Reading an antibody interface on ribosomal protein uL24

A phenylalanine sits in a loop of archaeal large ribosomal subunit protein uL24, at a site that mixes hydrophobic side chains with lysines and glutamates. The binder is an antibody Fv, with its heavy chain (HC) and light chain (LC) each numbered sequentially. All structures and outcomes here are computed predictions, plausible but not checked by experiment.

Target: MNTVISAQPRKQRNFRRNAPLHKRQKMMGCLLSKELRNEYNRRTIPVRKKDIVKVMRGEFKDKIGEVLRVDPDKYKIYVDQVTSAKADGTKVESAIDPSNVMVTNLFLEDEKRRKVLGRKISATEDE

Starting design, the initial lead: VH: QVQLQQSGPELVRPGVSVKISCKGSGYTFRKYPMHWVKQSHAESLEWIGVIYPRIGFTNYNQKFKDKATMTVDISSSTAYLELARLTSEDSAIYYCARESYFGGSFDYWGQGTLVTVSS VL: DIVMTQTPKFLLVSAGDKVTITCKASQSVEDYLTWYQQKPGQSPKLLIYYADKRHTGVPDRFTGSGYGTDFTFTISTVQAEDLAVYFCQQFDSSPYTFGGGTKVEIK

Predicted structure:
């Protein structure tokens, strides 16, 4: 009986490693600004490179910048002009938790993202 | 229809400042970032920076951060570029350009404002 | 800064010829690349965005391709009205930078 439970430990370990990735990607959601919430009828969206975000809390509160990259494995984003200085004066990109930022402008060149945001917004694309 | 109308040509002396306007019409001004571009010669375009009217956020090309100041007036749908301490190297055509709905590309441009700095 | 190297600088062609312009970025810009046309005395006009997508109303003789560092812009059958300077521009990272331009003349 116990040997049957251990018969496939590698498959069980591999399956569990994959499950945390789906949960990590889900946690990349960022709050939309009030104007964007009203425009798109949603509260959050997974943040993407080139979105403009405002830091809402922490050391960099009220800083605004462009998302340079997204790391879903570490639940971090990196924002242009949001940096810290090392003791030698070198500026270092500061990793920011997506839960601490608000998206103020969306980068919409991704057609899949546009469809998620506004299935009724085809006329807006024709502006 | 979308239109960006810039202020007229400027002839100025060295050392003074000039403020160029760019009035947007035919679209929701606060939704679209506004870029500024300098053209010194027919084959020389330089990005000055971008302003996000909704939040007033600016991002400058470092080359221009001590030269240029971008502002907006949402109520009049107008963007401004102020150029300080002008020299002959600032003589150029300056364009405003709207970032496209999808982002990244400039789908509408103003007619350009010629700035001439007399020597 | 990402340097955009655009070649050739000048082309003199006959109507009906194929025009090929290349743009090379000093580092990858993925497909964050735009092509503009500027006719004499006019503002730049958007032709191609996101490396290979034609803007609304742009004739299908204008095409773009590429990814990463190497980009190509083509006019399949050039017409007299295509006399202009053509520019590439990257928008992957600030400062956004332009190529040096390609002047196309029709003989």
């Amino acid at each position: 009986m116990n040997t049957v439970i251990s018969a496939q430990p590698r498959k069980q370990r591999n399956f569990r490693r994959n499950a945390p990735l789906h949960k990590r990607q889900k946690m990349m959601g960022c709050l939309l600004s009030k104007e964007l919430r009203n425009e798109y009828n949603r509260r959050t969206i997974p943040v993407r490179k080139k979105d403009i975000v405002k830091v809402m809390r922490g050391e960099f509160k009220d800083k605004i910048g462009e998302v340079l990259r997204v790391d879903p494995d570490k639940y971090k984003i990196y924002v242009d002009q949001v940096t810290s200085a090392k003791a030698d004066g070198t500026k270092v990109e500061s990793a920011i938790d997506p839960s601490n930022v608000m998206v103020t402008n969306l980068f919409l060149e991704d057609e899949k993202r546009r469809k998620v945001l506004g299935r009724k917004i085809s006329a807006t694309e024709d502006e | 229809q979308v239109q960006l109308q810039q202020s007229g040509p400027e002839l100025v002396r060295p050392g003074v400042s000039v403020k160029i306007s760019c009035k947007g019409s035919g679209y929701t001004f606060r939704k679209y970032p506004m870029h500024w571009v300098k053209q010194s010669h027919a084959e020389s375009l330089e990005w000055i920076g971008v302003i996000y009217p909704r939040i007033g956020f600016t991002n400058y090309n470092q080359k221009f951060k001590d030269k240029a100041t971008m502002t907006v007036d949402i109520s009049s749908s107008t963007a401004y570029l102020e150029l300080a301490r002008l020299t002959s190297e600032d003589s150029a055509i300056y364009y405003c350009a709207r970032e496209s709905y999808f982002g990244g590309s400039f789908d509408y441009w103003g007619q350009g404002t010629l700035v001439t700095v007399s020597s | 800064d990402i340097v955009m190297t655009q070649t050739p600088k000048f082309l003199l062609v006959s109507a009906g010829d194929k025009v090929t312009i290349t743009c090379k970025a000093s580092q990858s810009v993925e497909d964050y690349l735009t092509w503009y046309q500027q006719k004499p005395g006019q503002s730049p006009k958007l032709l191609i965005y996101y490396a290979d997508k034609r803007h609304t109303g742009v004739p299908d003789r204008f095409t773009g391709s590429g990814y990463g560092t190497d980009f190509t812009f083509t006019i399949s059958t050039v017409q007299a009205e295509d006399l202009a300077v053509y520019f590439c521009q990257q928008f992957d990272s600030s400062p956004y930078t332009f190529g040096g331009g390609t002047k196309v003349e029709i003989k």

The first variant swaps HC phenylalanine 57 to serine. This CDR-H2 ring lies against the target's Ile64, Gly65 and Gln81. Predicted affinity is much lower, and no reliable pose emerges. A glycine leaves backbone open for a flat ring to cover, which serine probably cannot do.

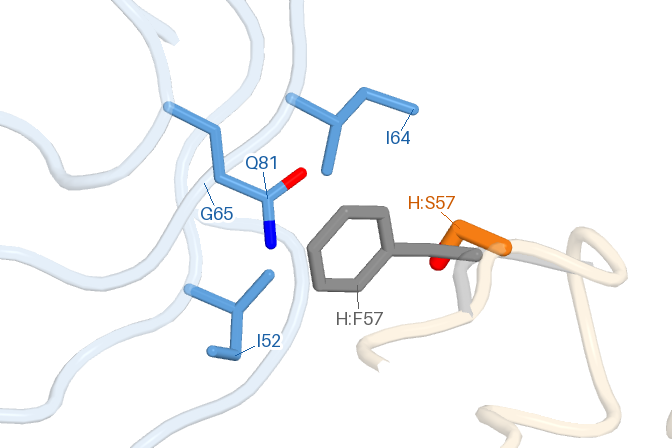
HC phenylalanine 57 to serine, with the old side chain gray, the new one orange, and target Ile52, Ile64, Gly65 and Gln81 blue. In every panel, a dashed line is a polar contact in that particular model; some don't hold up in repeat predictions, and the text doesn't count them.

Nearby, HC isoleucine 55 to arginine replaces a residue resting on target Ile64 and Thr104. The variant ranks far lower, with no settled binding mode. This strand surface likely prefers a compact hydrophobic group to a long, charged one.

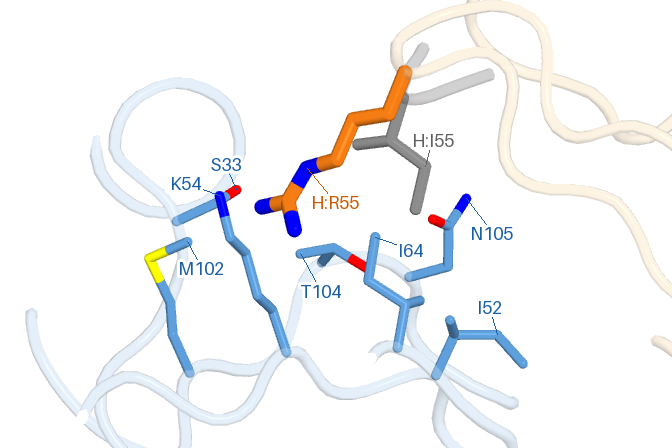
HC isoleucine 55 to arginine, near target Ile52, Ile64 and Thr104.

In CDR-H3, HC glycine 103 to asparagine adds a side chain where the loop only grazes target Phe107. The predicted effect is negative. The antibody adopts a different pose, with Asn103 against target Gly118 and hydrogen-bonded to Ser122. The original arrangement may depend on glycine's small size or flexibility.

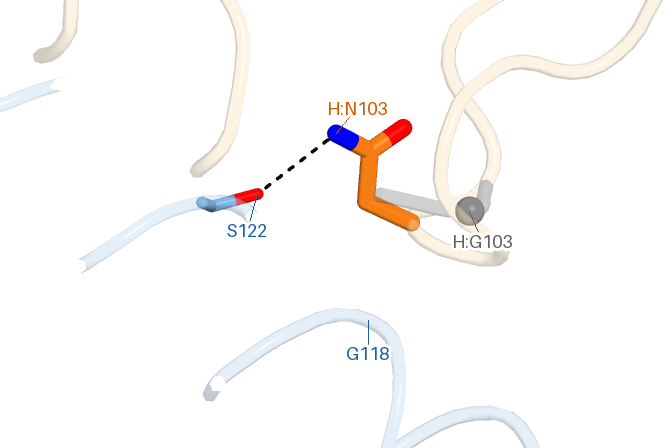
HC glycine 103 to asparagine, with target Gly118 and Ser122.

HC tyrosine 101 to leucine alters a CDR-H3 residue that meets target Leu108, Thr124 and Glu125. Predicted affinity is essentially unchanged, and the lead keeps its tyrosine. Leucine holds on to Leu108 and reaches target Ile121, while HC Lys31 gains a salt bridge to Glu125. Hydrophobic bulk seems to suffice here.

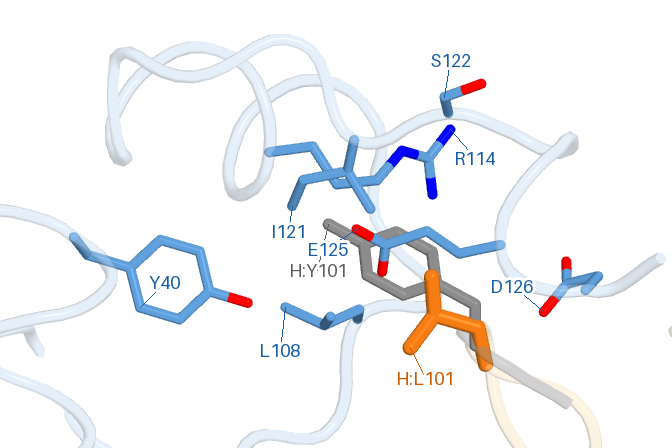
HC tyrosine 101 to leucine, near target Leu108, Ile121 and Glu125.

HC arginine 54 to alanine shortens a CDR-H2 side chain that lies along target Glu35, forms a salt bridge with it and hydrogen-bonds to the Thr104 backbone. This variant is predicted to bind far worse and has no dependable pose. Alanine presumably lacks both the charge and the reach to link helix and strand.

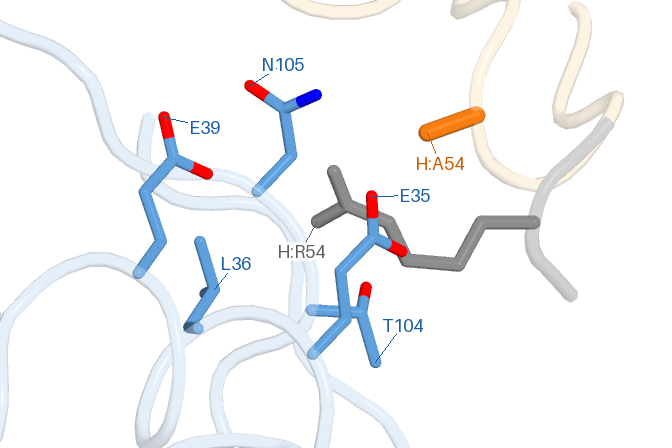
HC arginine 54 to alanine, near target Glu35, Glu39 and Thr104.

HC Tyr52, also in CDR-H2, leans on target Ile52 and Asn105. With tyrosine 52 to leucine, the design ranks much lower, and its placement becomes uncertain. Hydrophobicity alone appears insufficient, so the ring's shape or its hydroxyl may matter.

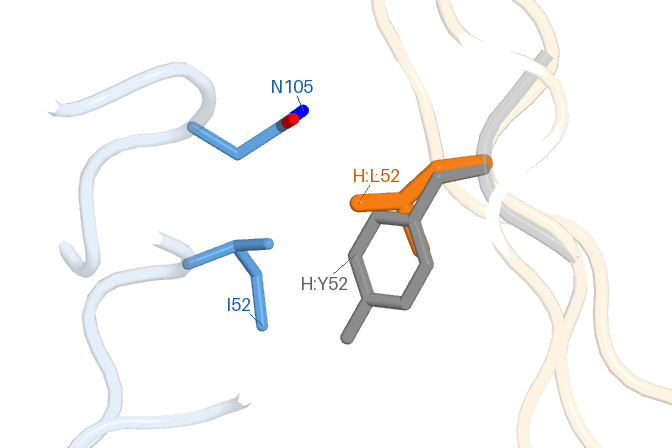
HC tyrosine 52 to leucine, with target Ile52 and Asn105.

In CDR-L1, LC tyrosine 32 to aspartate exchanges a ring pressed against target Lys49 and Lys50 for a negative charge. The predicted effect is strongly negative, leaving no convincing pose. Although the charge complements lysine, a short carboxylate probably cannot replace an aromatic face along those long side chains.

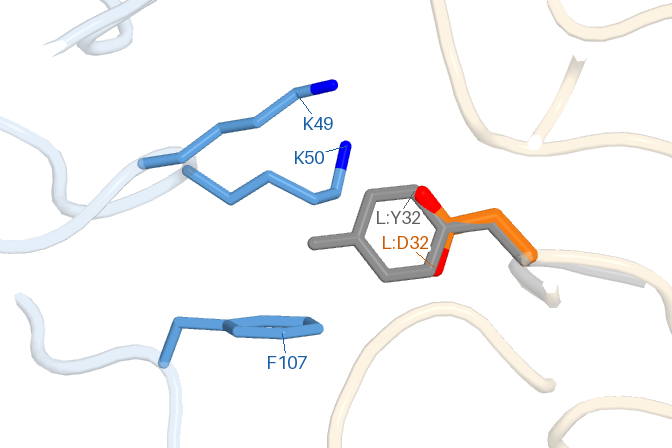
LC tyrosine 32 to aspartate, with target Lys49, Lys50 and Phe107.

HC glycine 103 to tyrosine returns to the position that brushes target Phe107. Predicted affinity is far lower, and the complex cannot be placed with confidence. Together with the asparagine variant, this suggests little tolerance for a side chain here.

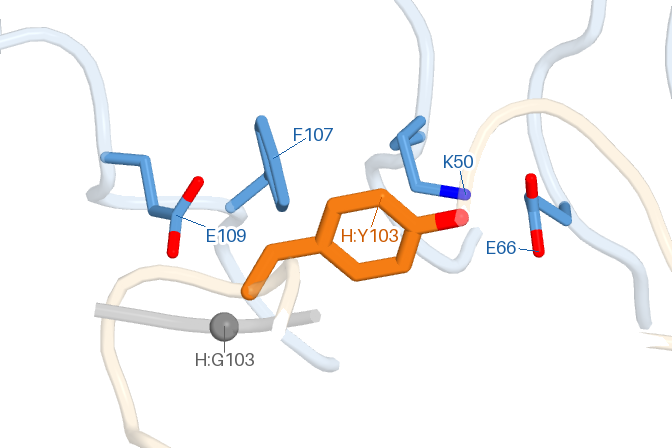
HC glycine 103 to tyrosine, near target Lys50, Glu66, Phe107 and Glu109.

LC histidine 55 to tyrosine changes a CDR-L2 residue with no consistent hold on the target. The variant ranks far below the current lead and gives no trustworthy pose. The contacts do not explain this, though an indirect effect on neighboring loops is possible.

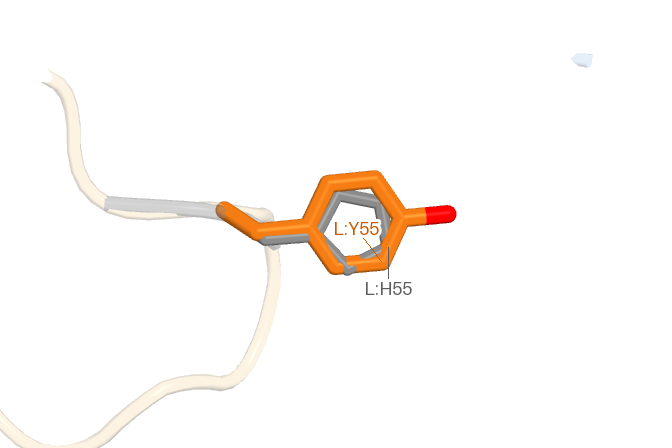
LC histidine 55 to tyrosine, with no target residue close enough to draw.

HC phenylalanine 102 to tyrosine adds a hydroxyl to a CDR-H3 residue that packs against target Leu108 and Glu109 and pairs with both through backbone hydrogen bonds. It is predicted to bind better and becomes the current lead. Tyr102 retains the packing and the bond to Leu108, loses the bond to Glu109 in this model, and now reaches target Arg114. The longer, more polar ring plausibly suits that charged rim.

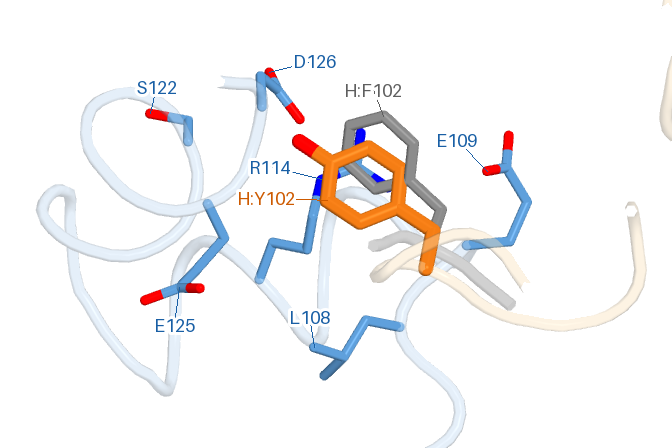
HC phenylalanine 102 to tyrosine, near target Leu108, Glu109 and Arg114.

On this lead, HC isoleucine 55 to threonine revisits the contact with target Ile64 and Thr104. Predicted affinity is much lower, with no well-defined pose. Threonine keeps the branched shape but is smaller and more polar, so, as with arginine, the likely cost is lost hydrophobic packing.

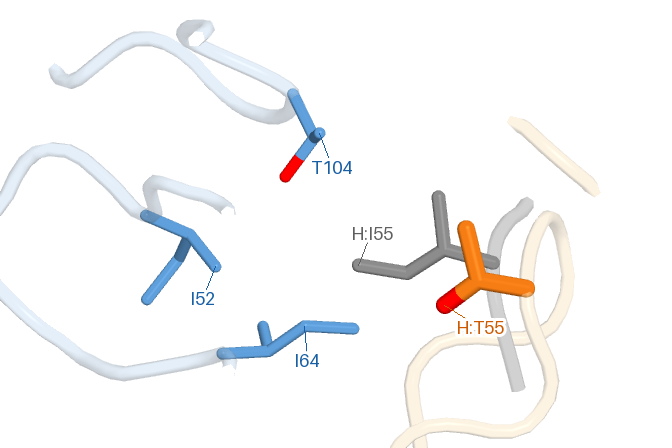
HC isoleucine 55 to threonine, with target Ile52, Ile64 and Thr104.

HC phenylalanine 57 to leucine replaces the ring that covers target Ile64 and Gly65 in the current lead. The design ranks far lower, and the model finds no secure placement. Since neither serine nor leucine substitutes, the broad aromatic face seems to be what counts.

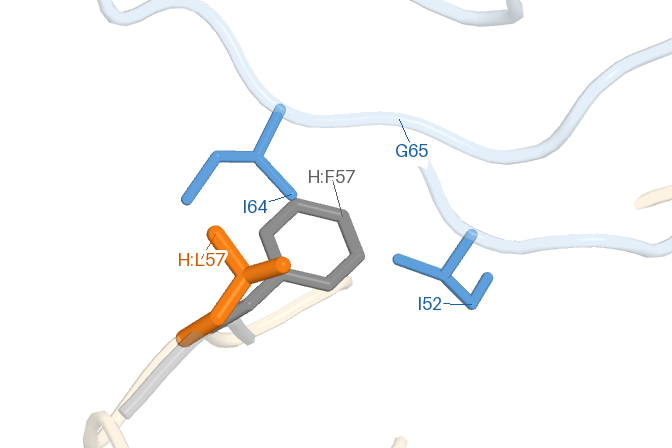
HC phenylalanine 57 to leucine, with target Ile52, Ile64 and Gly65.

In CDR-L3, LC aspartate 92 to tyrosine changes a salt-bridge partner of target Lys49. The predicted effect is large and negative, and the pose is unresolved. Losing the charge pair is a likely cause, although the added bulk could contribute.

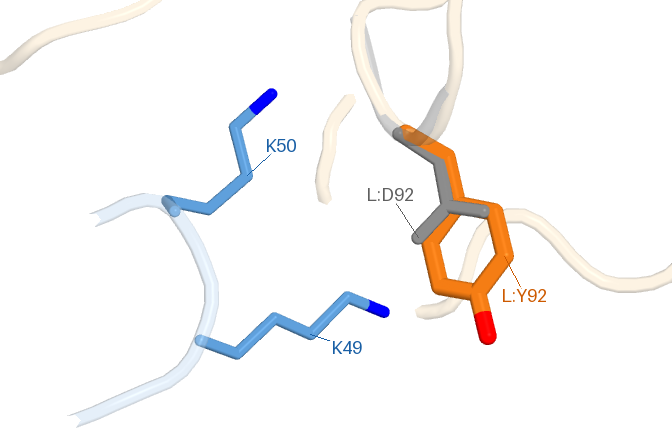
LC aspartate 92 to tyrosine, with target Lys49 and Lys50.

Next door, LC phenylalanine 91 to tyrosine modifies a residue that packs against target Lys50 and Phe107 and hydrogen-bonds to Lys50 through its backbone. Predicted affinity is higher, and the swap joins HC Tyr102 in the current lead. Tyr91 keeps the backbone bond and the Phe107 contact, trades packing on Lys50 for Glu109, and hydrogen-bonds to that glutamate, as HC Ser105 now does too. Better hydrogen bonding around Glu109 apparently outweighs losses elsewhere: the salt bridges from HC Lys31 and Arg54 to target Glu39, and HC Tyr101's packing on target Glu125.

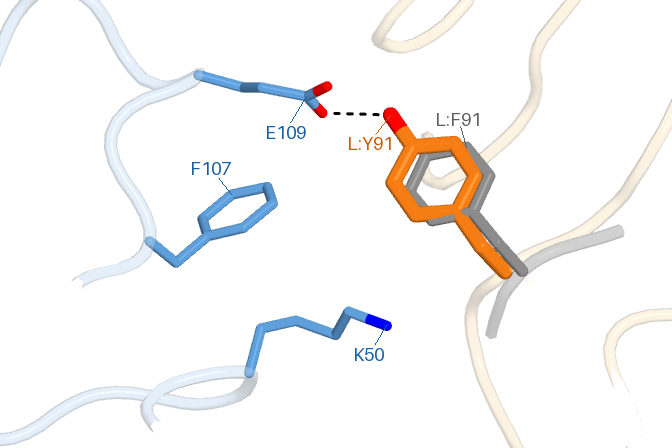
LC phenylalanine 91 to tyrosine, with target Lys50, Phe107 and Glu109.

HC glycine 104 to aspartate puts a side chain where CDR-H3 just skims target Glu109. The variant is predicted to bind much worse. Asp104 presses against Glu109, which loses its packing with HC Tyr102 and LC Tyr49 and its hydrogen bond with HC Ser105. HC Arg54 regains its bridge to target Glu39, but crowding and repulsion between the carboxylates probably dominate.

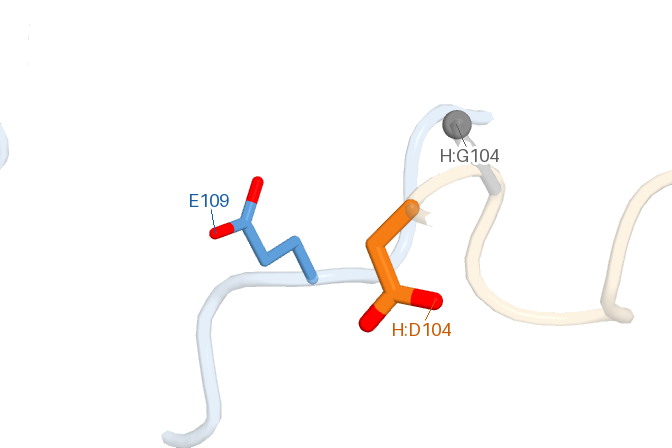
HC glycine 104 to aspartate, with target Glu109.

The best design carries HC phenylalanine 102 to tyrosine and LC phenylalanine 91 to tyrosine. It ranks far higher than the start, with a confidently predicted interface.

Final design: VH: QVQLQQSGPELVRPGVSVKISCKGSGYTFRKYPMHWVKQSHAESLEWIGVIYPRIGFTNYNQKFKDKATMTVDISSSTAYLELARLTSEDSAIYYCARESYYGGSFDYWGQGTLVTVSS VL: DIVMTQTPKFLLVSAGDKVTITCKASQSVEDYLTWYQQKPGQSPKLLIYYADKRHTGVPDRFTGSGYGTDFTFTISTVQAEDLAVYFCQQYDSSPYTFGGGTKVEIK

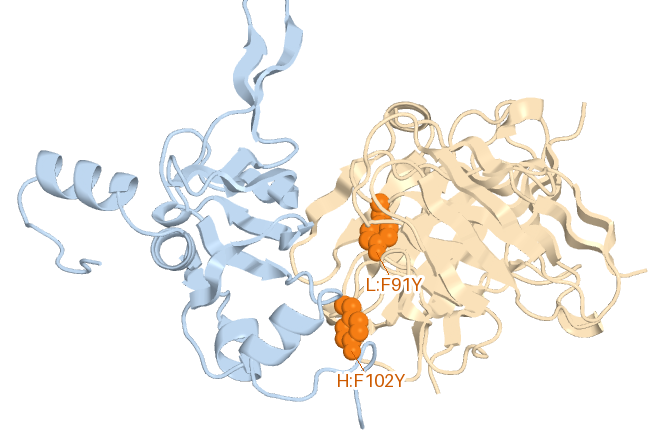
The whole final complex, with the target pale blue, the binder pale orange and the changed side chains as orange spheres.

Against this target, the predictions favor tyrosines at HC 102 and LC 91, which keep aromatic packing on the target's loop from Phe107 to Glu109 while offering hydroxyls to polar surroundings. The strand surface around target Ile52, Ile64 and Gly65 calls for the rings of HC Tyr52 and Phe57, with hydrophobic Ile55 alongside. Target Glu35 is best met by HC Arg54, and target Lys49 and Lys50 by the ring of LC Tyr32, with LC Asp92 pairing to Lys49. HC 101 accepts leucine as well as tyrosine.

The predictions argue against shrinking those rings, making HC 55 polar, or removing the charge pairs. They also favor keeping LC His55 and the glycines at HC 103 and 104, and in particular avoiding an acidic side chain beside target Glu109.